The target is a CRP-like cAMP-binding protein from Bacteroidales.

Target sequence: MKLKKESPAGQQGQEDHHKDKRIRLQKQALFAFFIDNHSTTYHAAEATGITRPNCTRLIRQLEDDGLIERTHQGICPISKENKVWYFKVKGGR

Starting nanobody, numbered sequentially along the chain: QVQLVESGGGLVQPGRSLRLSCAASGYSISGLIMAWYRQAPGKQRELVASITSGGSTYYADSVKGRFTISRDNGKNTVYLQMNSLKPEDTAVYYCNVLFSEYWGQGTQVTVSS

Computed backbone of the complex, before any changes:
Amino acid sequence: MKLKKESPAGQQGQEDHHKDKRIRLQKQALFAFFIDNHSTTYHAAEATGITRPNCTRLIRQLEDDGLIERTHQGICPISKENKVWYFKVKGGR
Amino acid sequence: QVQLVESGGGLVQPGRSLRLSCAASGYSISGLIMAWYRQAPGKQRELVASITSGGSTYYADSVKGRFTISRDNGKNTVYLQMNSLKPEDTAVYYCNVLFSEYWGQGTQVTVSS
Repeated sequence: MKLKKESPAGQQGQEDHHKDKRIRLQKQALFAFFIDNHSTTYHAAEATGITRPNCTRLIRQLEDDGLIERTHQGICPISKENKVWYFKVKGGR
Repeated sequence: QVQLVESGGGLVQPGRSLRLSCAASGYSISGLIMAWYRQAPGKQRELVASITSGGSTYYADSVKGRFTISRDNGKNTVYLQMNSLKPEDTAVYYCNVLFSEYWGQGTQVTVSS
């Protein structure tokens, strides 16, 4: 018997499924963005169409999960603000 | 019922190769990012490789140049070609729809001299 290594999953009402799917797709879009881009949360939000607050929240979750990492601060290519954190996929370019 | 089934694991000597397969049923993997994770004894599960619907790939530094992820949407299947295997690659390998609760049961890979 193979051991399942997953959280409790696979049940819930229609509302839970829609919210879970939306969050999954947004996380996938952000991860896909950072596969190809070493950049800021502003740039990620612009590129994916995810609202800035949700983008910040989801990027923090990806960082907490060890999938992306912040690298340095610089000028954001979208907002033009200084001292903004840049992120990339952990171990990526 | 959504199901992911991994296969292709085994016991191999260092330097050898294995090819893992992950067959999905109950839903299409088209449009989804698919991933391989692994978990070694006493360690946390870690992302090894992922592939987007458009074919862009990600690899952990520890496997870059040795492992190749691929997908065949027509067969609803994802693969992991593992070359030049090392003892530190020993782990249970899991297929996953990235950022979802959909996981396979895992397949054991053991690399032992």

All structures and outcomes here are computed predictions rather than measurements, and real binding may differ.

Q: Round 1 makes the change T52M in the binder's CDR2, where Thr52 rests against the target's Ala32. What does a longer side chain do?

A: Predicted affinity decreases, and the variant has no reliable pose to show why. The starting nanobody remains the parent, meaning the best design so far, on which the next round builds.

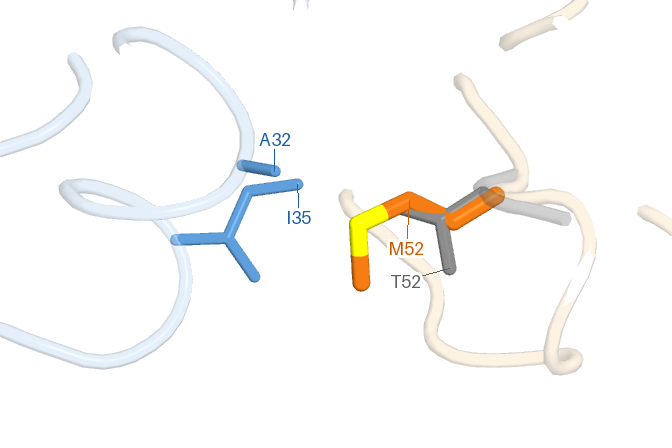
T52M is overlaid on the parent's pose, with the old side chain gray, the new one orange and target residues Ala32 and Ile35 blue. Throughout, dashed lines are the polar contacts of just the one model drawn; some don't hold up in repeat predictions, and the text doesn't count them.

Q: In CDR3, Phe99 lies against the target's Arg24, Lys27, Gln28, Phe31, Leu62 and Leu67. How does F99L fare in round 2?

A: The modelled interaction gets weaker, and the parent stays. No dependable pose emerges; in this setting, the smaller leucine may cover too little of the patch.

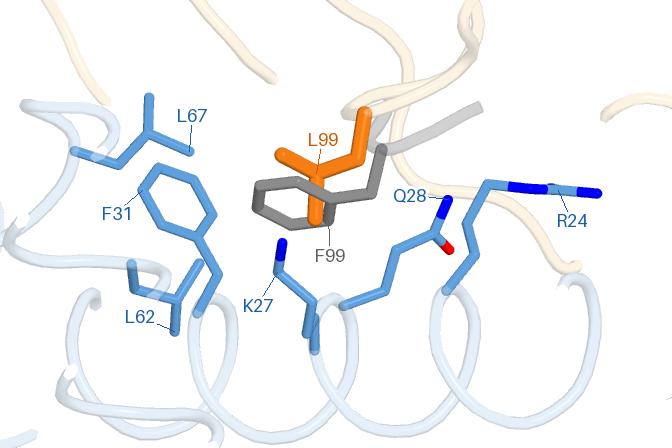
F99L is shown with target residues Arg24, Lys27, Gln28, Phe31, Leu62 and Leu67.

Q: Round 3 combines F99L with I29E and T57I. Ile29 in CDR1 has no lasting contact, and Thr57 in CDR2 grazes the target's Ile35. What happens?

A: Predicted affinity is about the same, so the parent is kept. In a shifted pose, Leu99 meets only the target's Lys27 and Leu67. However, Glu29 forms a salt bridge with target Arg24 and touches Leu25, while binder Ser28 hydrogen-bonds to target Lys21. These CDR1 contacts may offset the missing ring.

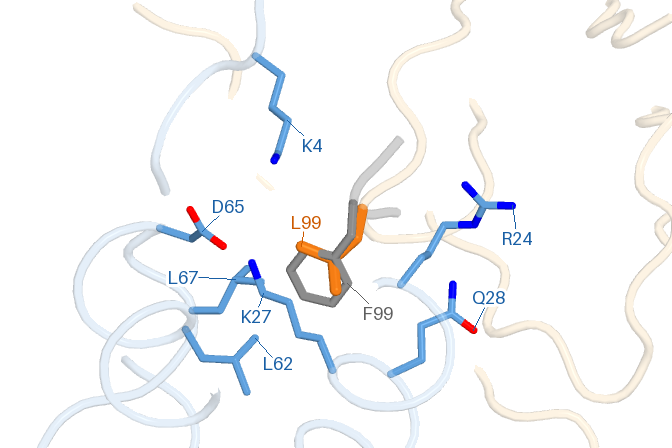
F99L appears among target residues including Lys27, Leu62 and Leu67.

Q: Round 4 tries L32Y, S56R and L98F. Leu32 brushes the target's Leu25 and Gln28, and Ser56 its Asp36, while Leu98 touches its Phe31 and has a backbone hydrogen bond to Gln28. Does added bulk matter?

A: The modelled interaction holds level, and the parent stands. Tyr32 settles against target Leu25, Arg56 meets target Ile35 and pairs with the oppositely charged Asp36, and Phe98 adds target Leu67. The contacts do not explain why this brings no gain.

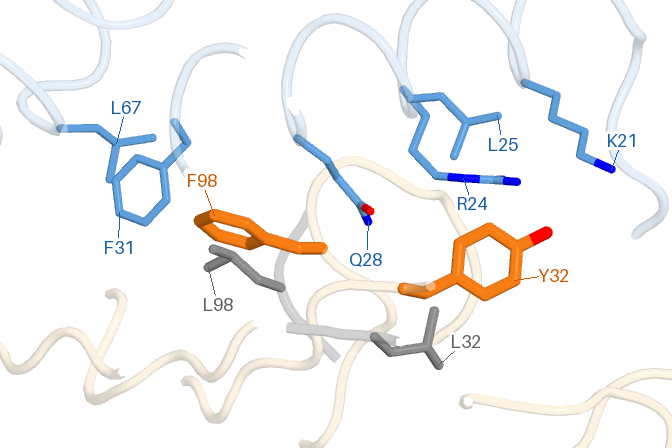
L98F and L32Y are drawn with target residues including Leu25, Gln28, Phe31 and Leu67.

Q: Round 5 makes I33R, L98P and F99A. Ile33 in CDR1 touches the target's Gln28 and Ala32, with a backbone hydrogen bond to Gln28, and Leu98 and Phe99 share its Phe31. What follows?

A: Predicted affinity decreases sharply, no convincing pose is found, and the changes are dropped. Losing hydrophobic side chains or constraining the backbone with proline could each contribute.

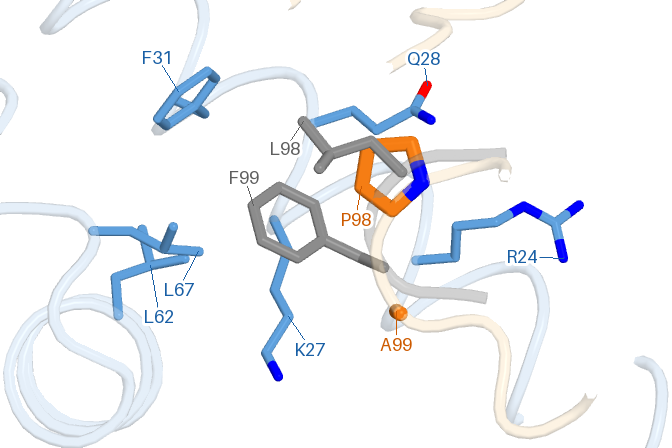
F99A and L98P are overlaid on the parent's pose near target residues including Gln28, Phe31 and Leu67.

Q: Round 6 alters CDR3 with S100T, E101Y and Y102F. Ser100 and Tyr102 skim the target's Arg24, and Glu101 sits near its similarly charged Asp20. What is the effect?

A: The modelled interaction gets much weaker, leaving the parent in place. The variant cannot be placed reliably, and the sparse old contacts do not explain the loss.

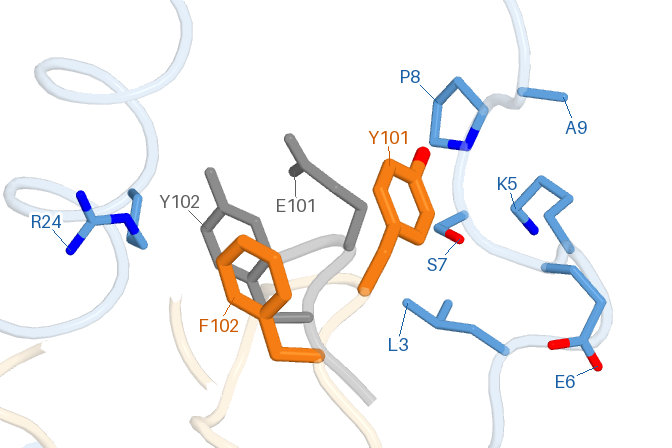
E101Y and Y102F are shown with target residues including Lys5, Glu6, Ser7 and Arg24.

Q: Round 7 joins I33F, T52M and T57I along the target helix bearing Gln28, Ala32 and Ile35, which the old residues touch or graze. How does the combination do?

A: Predicted affinity increases greatly, and this becomes the parent. In a shifted pose, Met52 reaches the target's Phe31 and Ile35, a plausible match for a flexible hydrophobic chain. Phe33 still covers target Gln28 and Ala32 but lacks the backbone bond, and Ile57 stays marginal. Since T52M alone hurts, any benefit from methionine seems to depend on its companions.

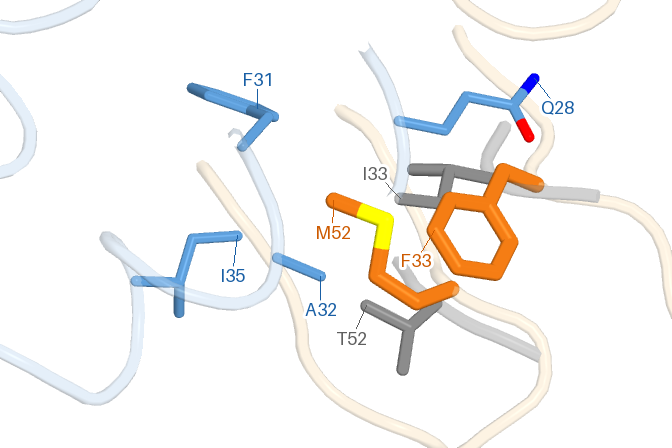
I33F and T52M face target residues Gln28, Phe31, Ala32 and Ile35.

Q: Phe99 now contacts the target's Lys27, Gln28, Phe31, Leu62 and Leu67. What does F99L do to this parent in round 8?

A: The modelled interaction gets much weaker, with no trustworthy pose. This parent apparently relies on the ring, which stays.

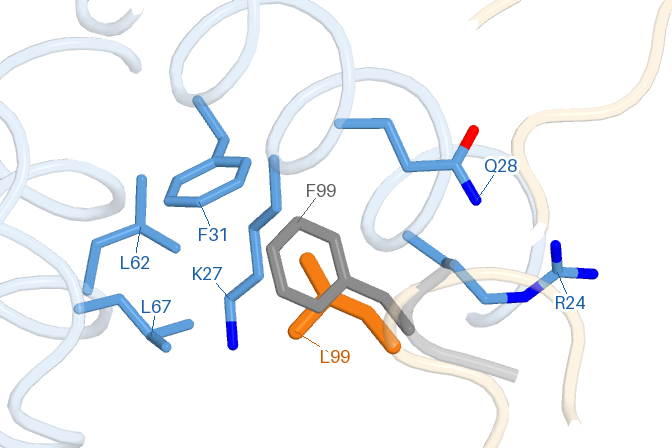
F99L is drawn beside target residues including Lys27, Phe31 and Leu62.

Q: Round 9 brings I29E, F33S and E101D. Of the old residues, only Phe33 has steady contacts, with the target's Gln28 and Ala32. What results?

A: Predicted affinity increases, and all three changes carry forward. Ser33 hydrogen-bonds to target Gln28, Met52 spreads onto target Gln28 and Ala32, and Ser56 meets target Ile35. Glu29 and Asp101 have no stable partners. The small serine may let CDR2 settle closer, though its effect is not isolated.

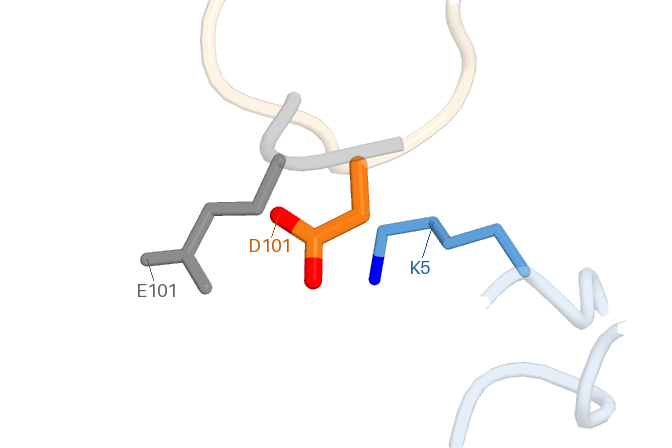
E101D is shown with target Lys5, with the old binder overlaid on the new pose.

Q: Round 10 restores starting residues through S33I, M52T and I57T. Ser33 bonds to the target's Gln28, Met52 spans its Gln28, Phe31, Ala32 and Ile35, and Ile57 grazes Ile35. How does the design respond?

A: The modelled interaction gets far weaker, so the parent is retained. Ile33 makes a backbone bond to target Gln28, but Thr52 reaches only target Ala32, and framework Leu47 leaves the target's Phe31 and Leu67. Reduced hydrophobic coverage is a likely cause.

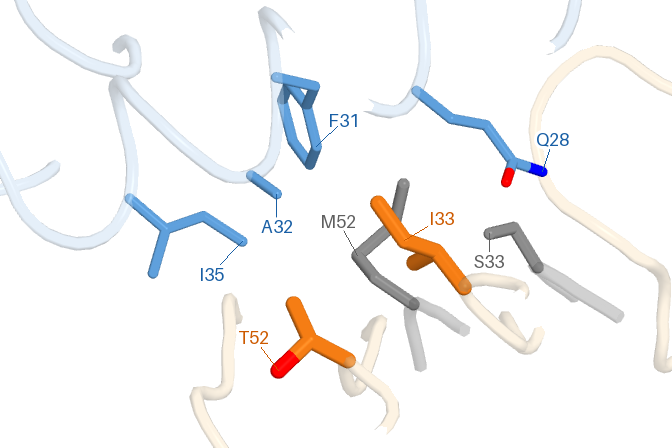
M52T and S33I appear with target residues Gln28, Phe31, Ala32 and Ile35.

Q: Ser56 rests on the target's Ile35 and hydrogen-bonds to its Asp36. What comes of S56V in round 11?

A: Predicted affinity decreases steeply, and serine stays. Valine keeps the Ile35 contact but has no hydroxyl for Asp36, which probably contributes to the loss. The pose also moves, and a new salt bridge from Glu29 to target Arg24 does not compensate.

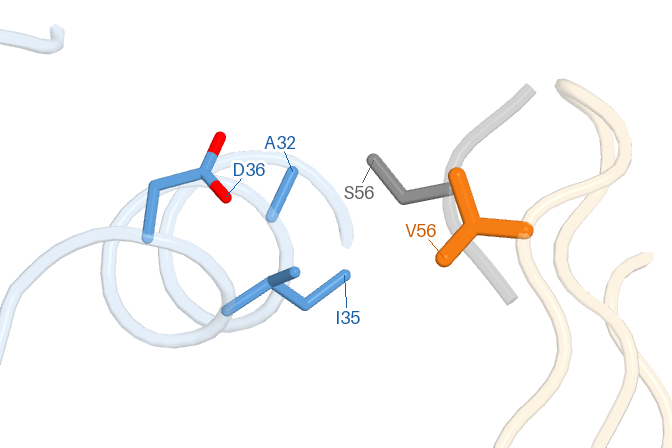
S56V is shown beside target residues Ala32, Ile35 and Asp36.

Q: Round 12 makes Y27H, F99V and S100A. Tyr27 has no regular partner, Phe99 occupies its patch around target Phe31, and Ser100 skims target Arg24. Where does that lead?

A: The modelled interaction gets much weaker, and nothing is kept. Val99 touches only target Lys27, His27 and Ala100 make no steady contact, and Ser33 loses its bond to target Gln28. Valine is probably too short to reach the target's Leu62 and Leu67, although the other changes may contribute.

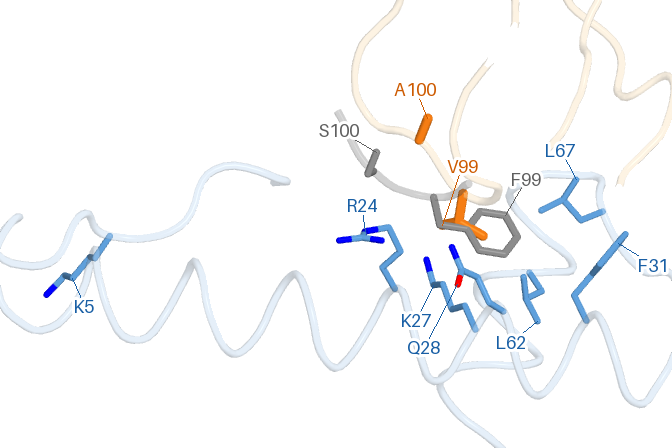
F99V and S100A are drawn with target residues including Arg24, Lys27, Phe31 and Leu67.

Q: Round 13 combines S56V, F99L and D101Y. Ser56 and Phe99 hold the contacts just described, while Asp101 has none that persist. What is the net effect?

A: Predicted affinity is essentially unchanged, and the parent remains. Val56 touches target Ile35, Leu99 meets target Lys27 and Leu67, and Tyr101 brushes target Glu6, Ser7 and Asp20. As in round 3, the binder's Ser28 and Glu29 engage the target's Lys21 and Arg24, perhaps helping to balance the cost of valine.

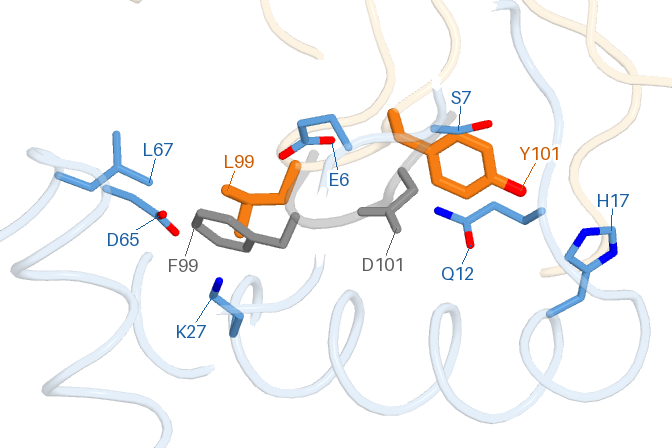
F99L and D101Y appear with target residues including Glu6, Ser7, Lys27 and Leu67.

Q: Round 14 applies F99L alone, with Phe99 still against the target's Lys27, Gln28, Phe31, Leu62 and Leu67. How does this parent take it?

A: The modelled interaction gets stronger, giving a new parent. Leu99 keeps all those partners except Phe31. As the pose shifts, Glu29 touches target Lys21 and forms a salt bridge with Arg24, and Ser56 gains target Ala32. The same change hurts in round 8, so the changes from round 9 make the difference, possibly by letting CDR1 grip the target in the pose leucine favors.

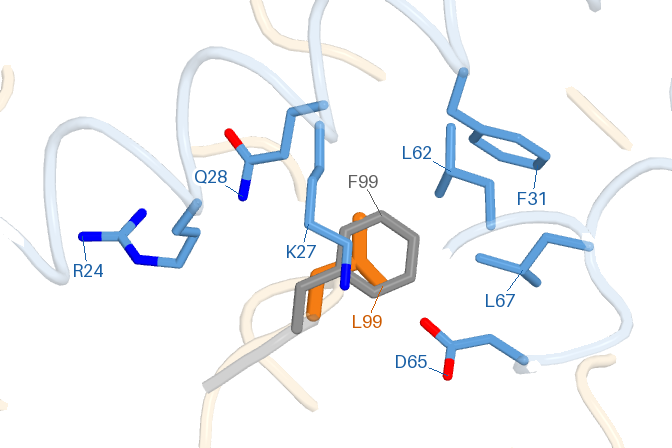
F99L is shown among target residues including Arg24, Lys27, Gln28, Leu62 and Leu67.

Q: Tyr102, at the end of CDR3, has no persistent contact. What does Y102R do in round 15?

A: Predicted affinity stays about level, and tyrosine is retained. Arg102 hydrogen-bonds to the backbone of target Gln12 and Gln14 and lies against Gln12 and Gly13. Meanwhile Leu99 loses target Gln28 and Leu62, so gains and losses may cancel.

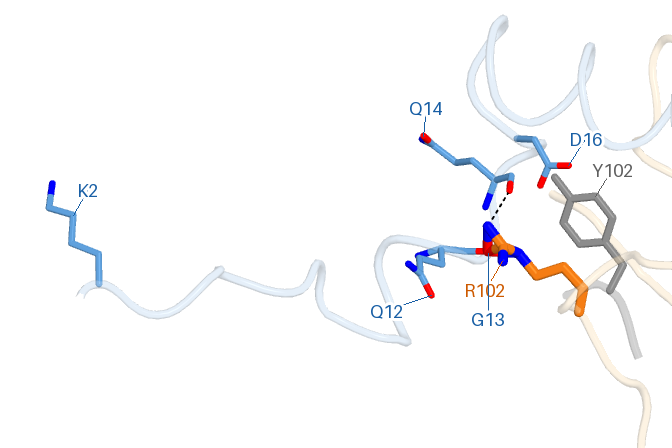
Y102R is drawn with target residues including Gln12, Gly13 and Gln14.

Q: Round 16 tests L99H, where leucine contacts the target's Lys27, Gln28, Leu62 and Leu67. How does histidine compare?

A: The modelled interaction gets weaker, so leucine stays. His99 lies against target Arg24, Lys27 and Gln28 but leaves Leu62 and Leu67, suggesting that a polar ring suits those hydrophobic residues poorly.

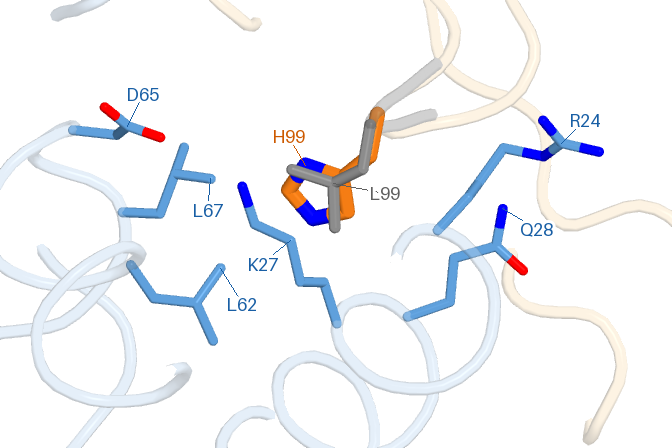
L99H appears with target residues including Arg24, Lys27, Gln28, Leu62 and Leu67.

Q: Round 17 makes M52T, I57T and D101S. Met52 covers the target's Gln28, Phe31, Ala32 and Ile35, Ile57 grazes its Ile35, and Asp101 lacks a steady partner. What happens?

A: Predicted affinity decreases greatly, and the parent holds. Thr52 keeps only target Ala32, and Ser56 loses its bond to target Asp36. Contacts at binder positions 57 and 101 are unaltered, which points to the missing methionine without proving it responsible.

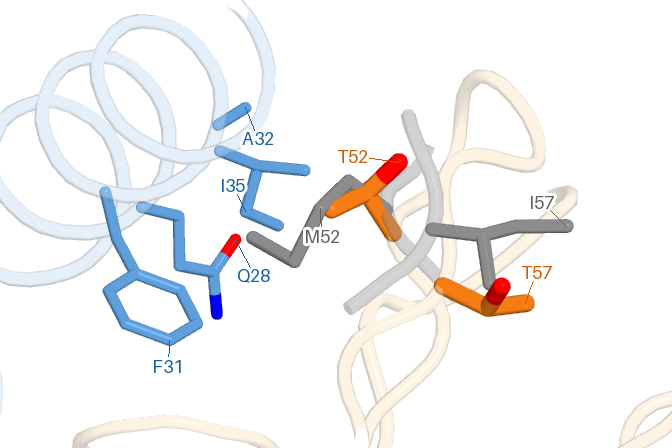
M52T and I57T are shown with target residues Gln28, Phe31, Ala32 and Ile35.

Q: Which design is best overall?

A: It is the design from round 14, whose predicted affinity is far above that of the start. It carries I29E, I33S, T52M, T57I, F99L and E101D, and its interface is modelled with confidence.

Final sequence: QVQLVESGGGLVQPGRSLRLSCAASGYSESGLSMAWYRQAPGKQRELVASIMSGGSIYYADSVKGRFTISRDNGKNTVYLQMNSLKPEDTAVYYCNVLLSDYWGQGTQVTVSS

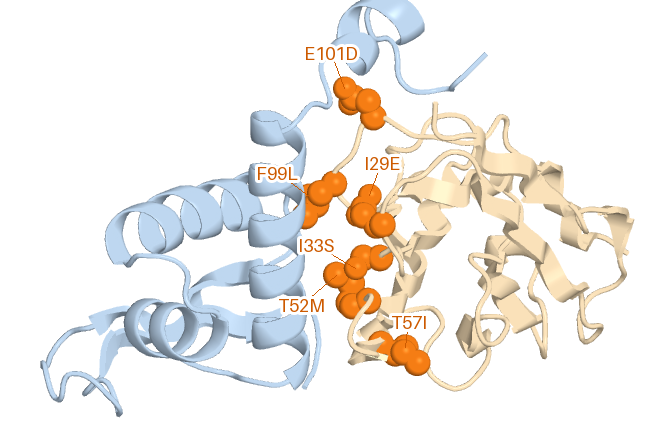
The whole final complex shows the target in pale blue and the binder in pale orange, with side chains that differ from the start as orange spheres.

Q: What does this target want from a binder?

A: The predictions favor hydrophobic coverage of the target's Phe31, Ile35, Leu62 and Leu67. The binder supplies it through a long, flexible Met52, an aromatic Tyr58, and leucines at 98 and 99. Around this core they favor matched polar groups: Ser28 for target Lys21, an acidic Glu29 for target Arg24, a small Ser33 for target Gln28, and the hydroxyl of Ser56 for target Asp36. The binder's Tyr58 and Asp61 also bond to the target backbone at Lys90 and Gly92, though neither is varied here.

These preferences depend on context. Met52 is favored only alongside other changes, and Leu99 matches or beats phenylalanine only in designs carrying Glu29. The predictions argue against short or polar residues at binder position 99, against valine at 56, and against combinations that return Met52 and Ile57 to threonine. Extra peripheral contacts, such as those of Arg102, bring no clear predicted gain.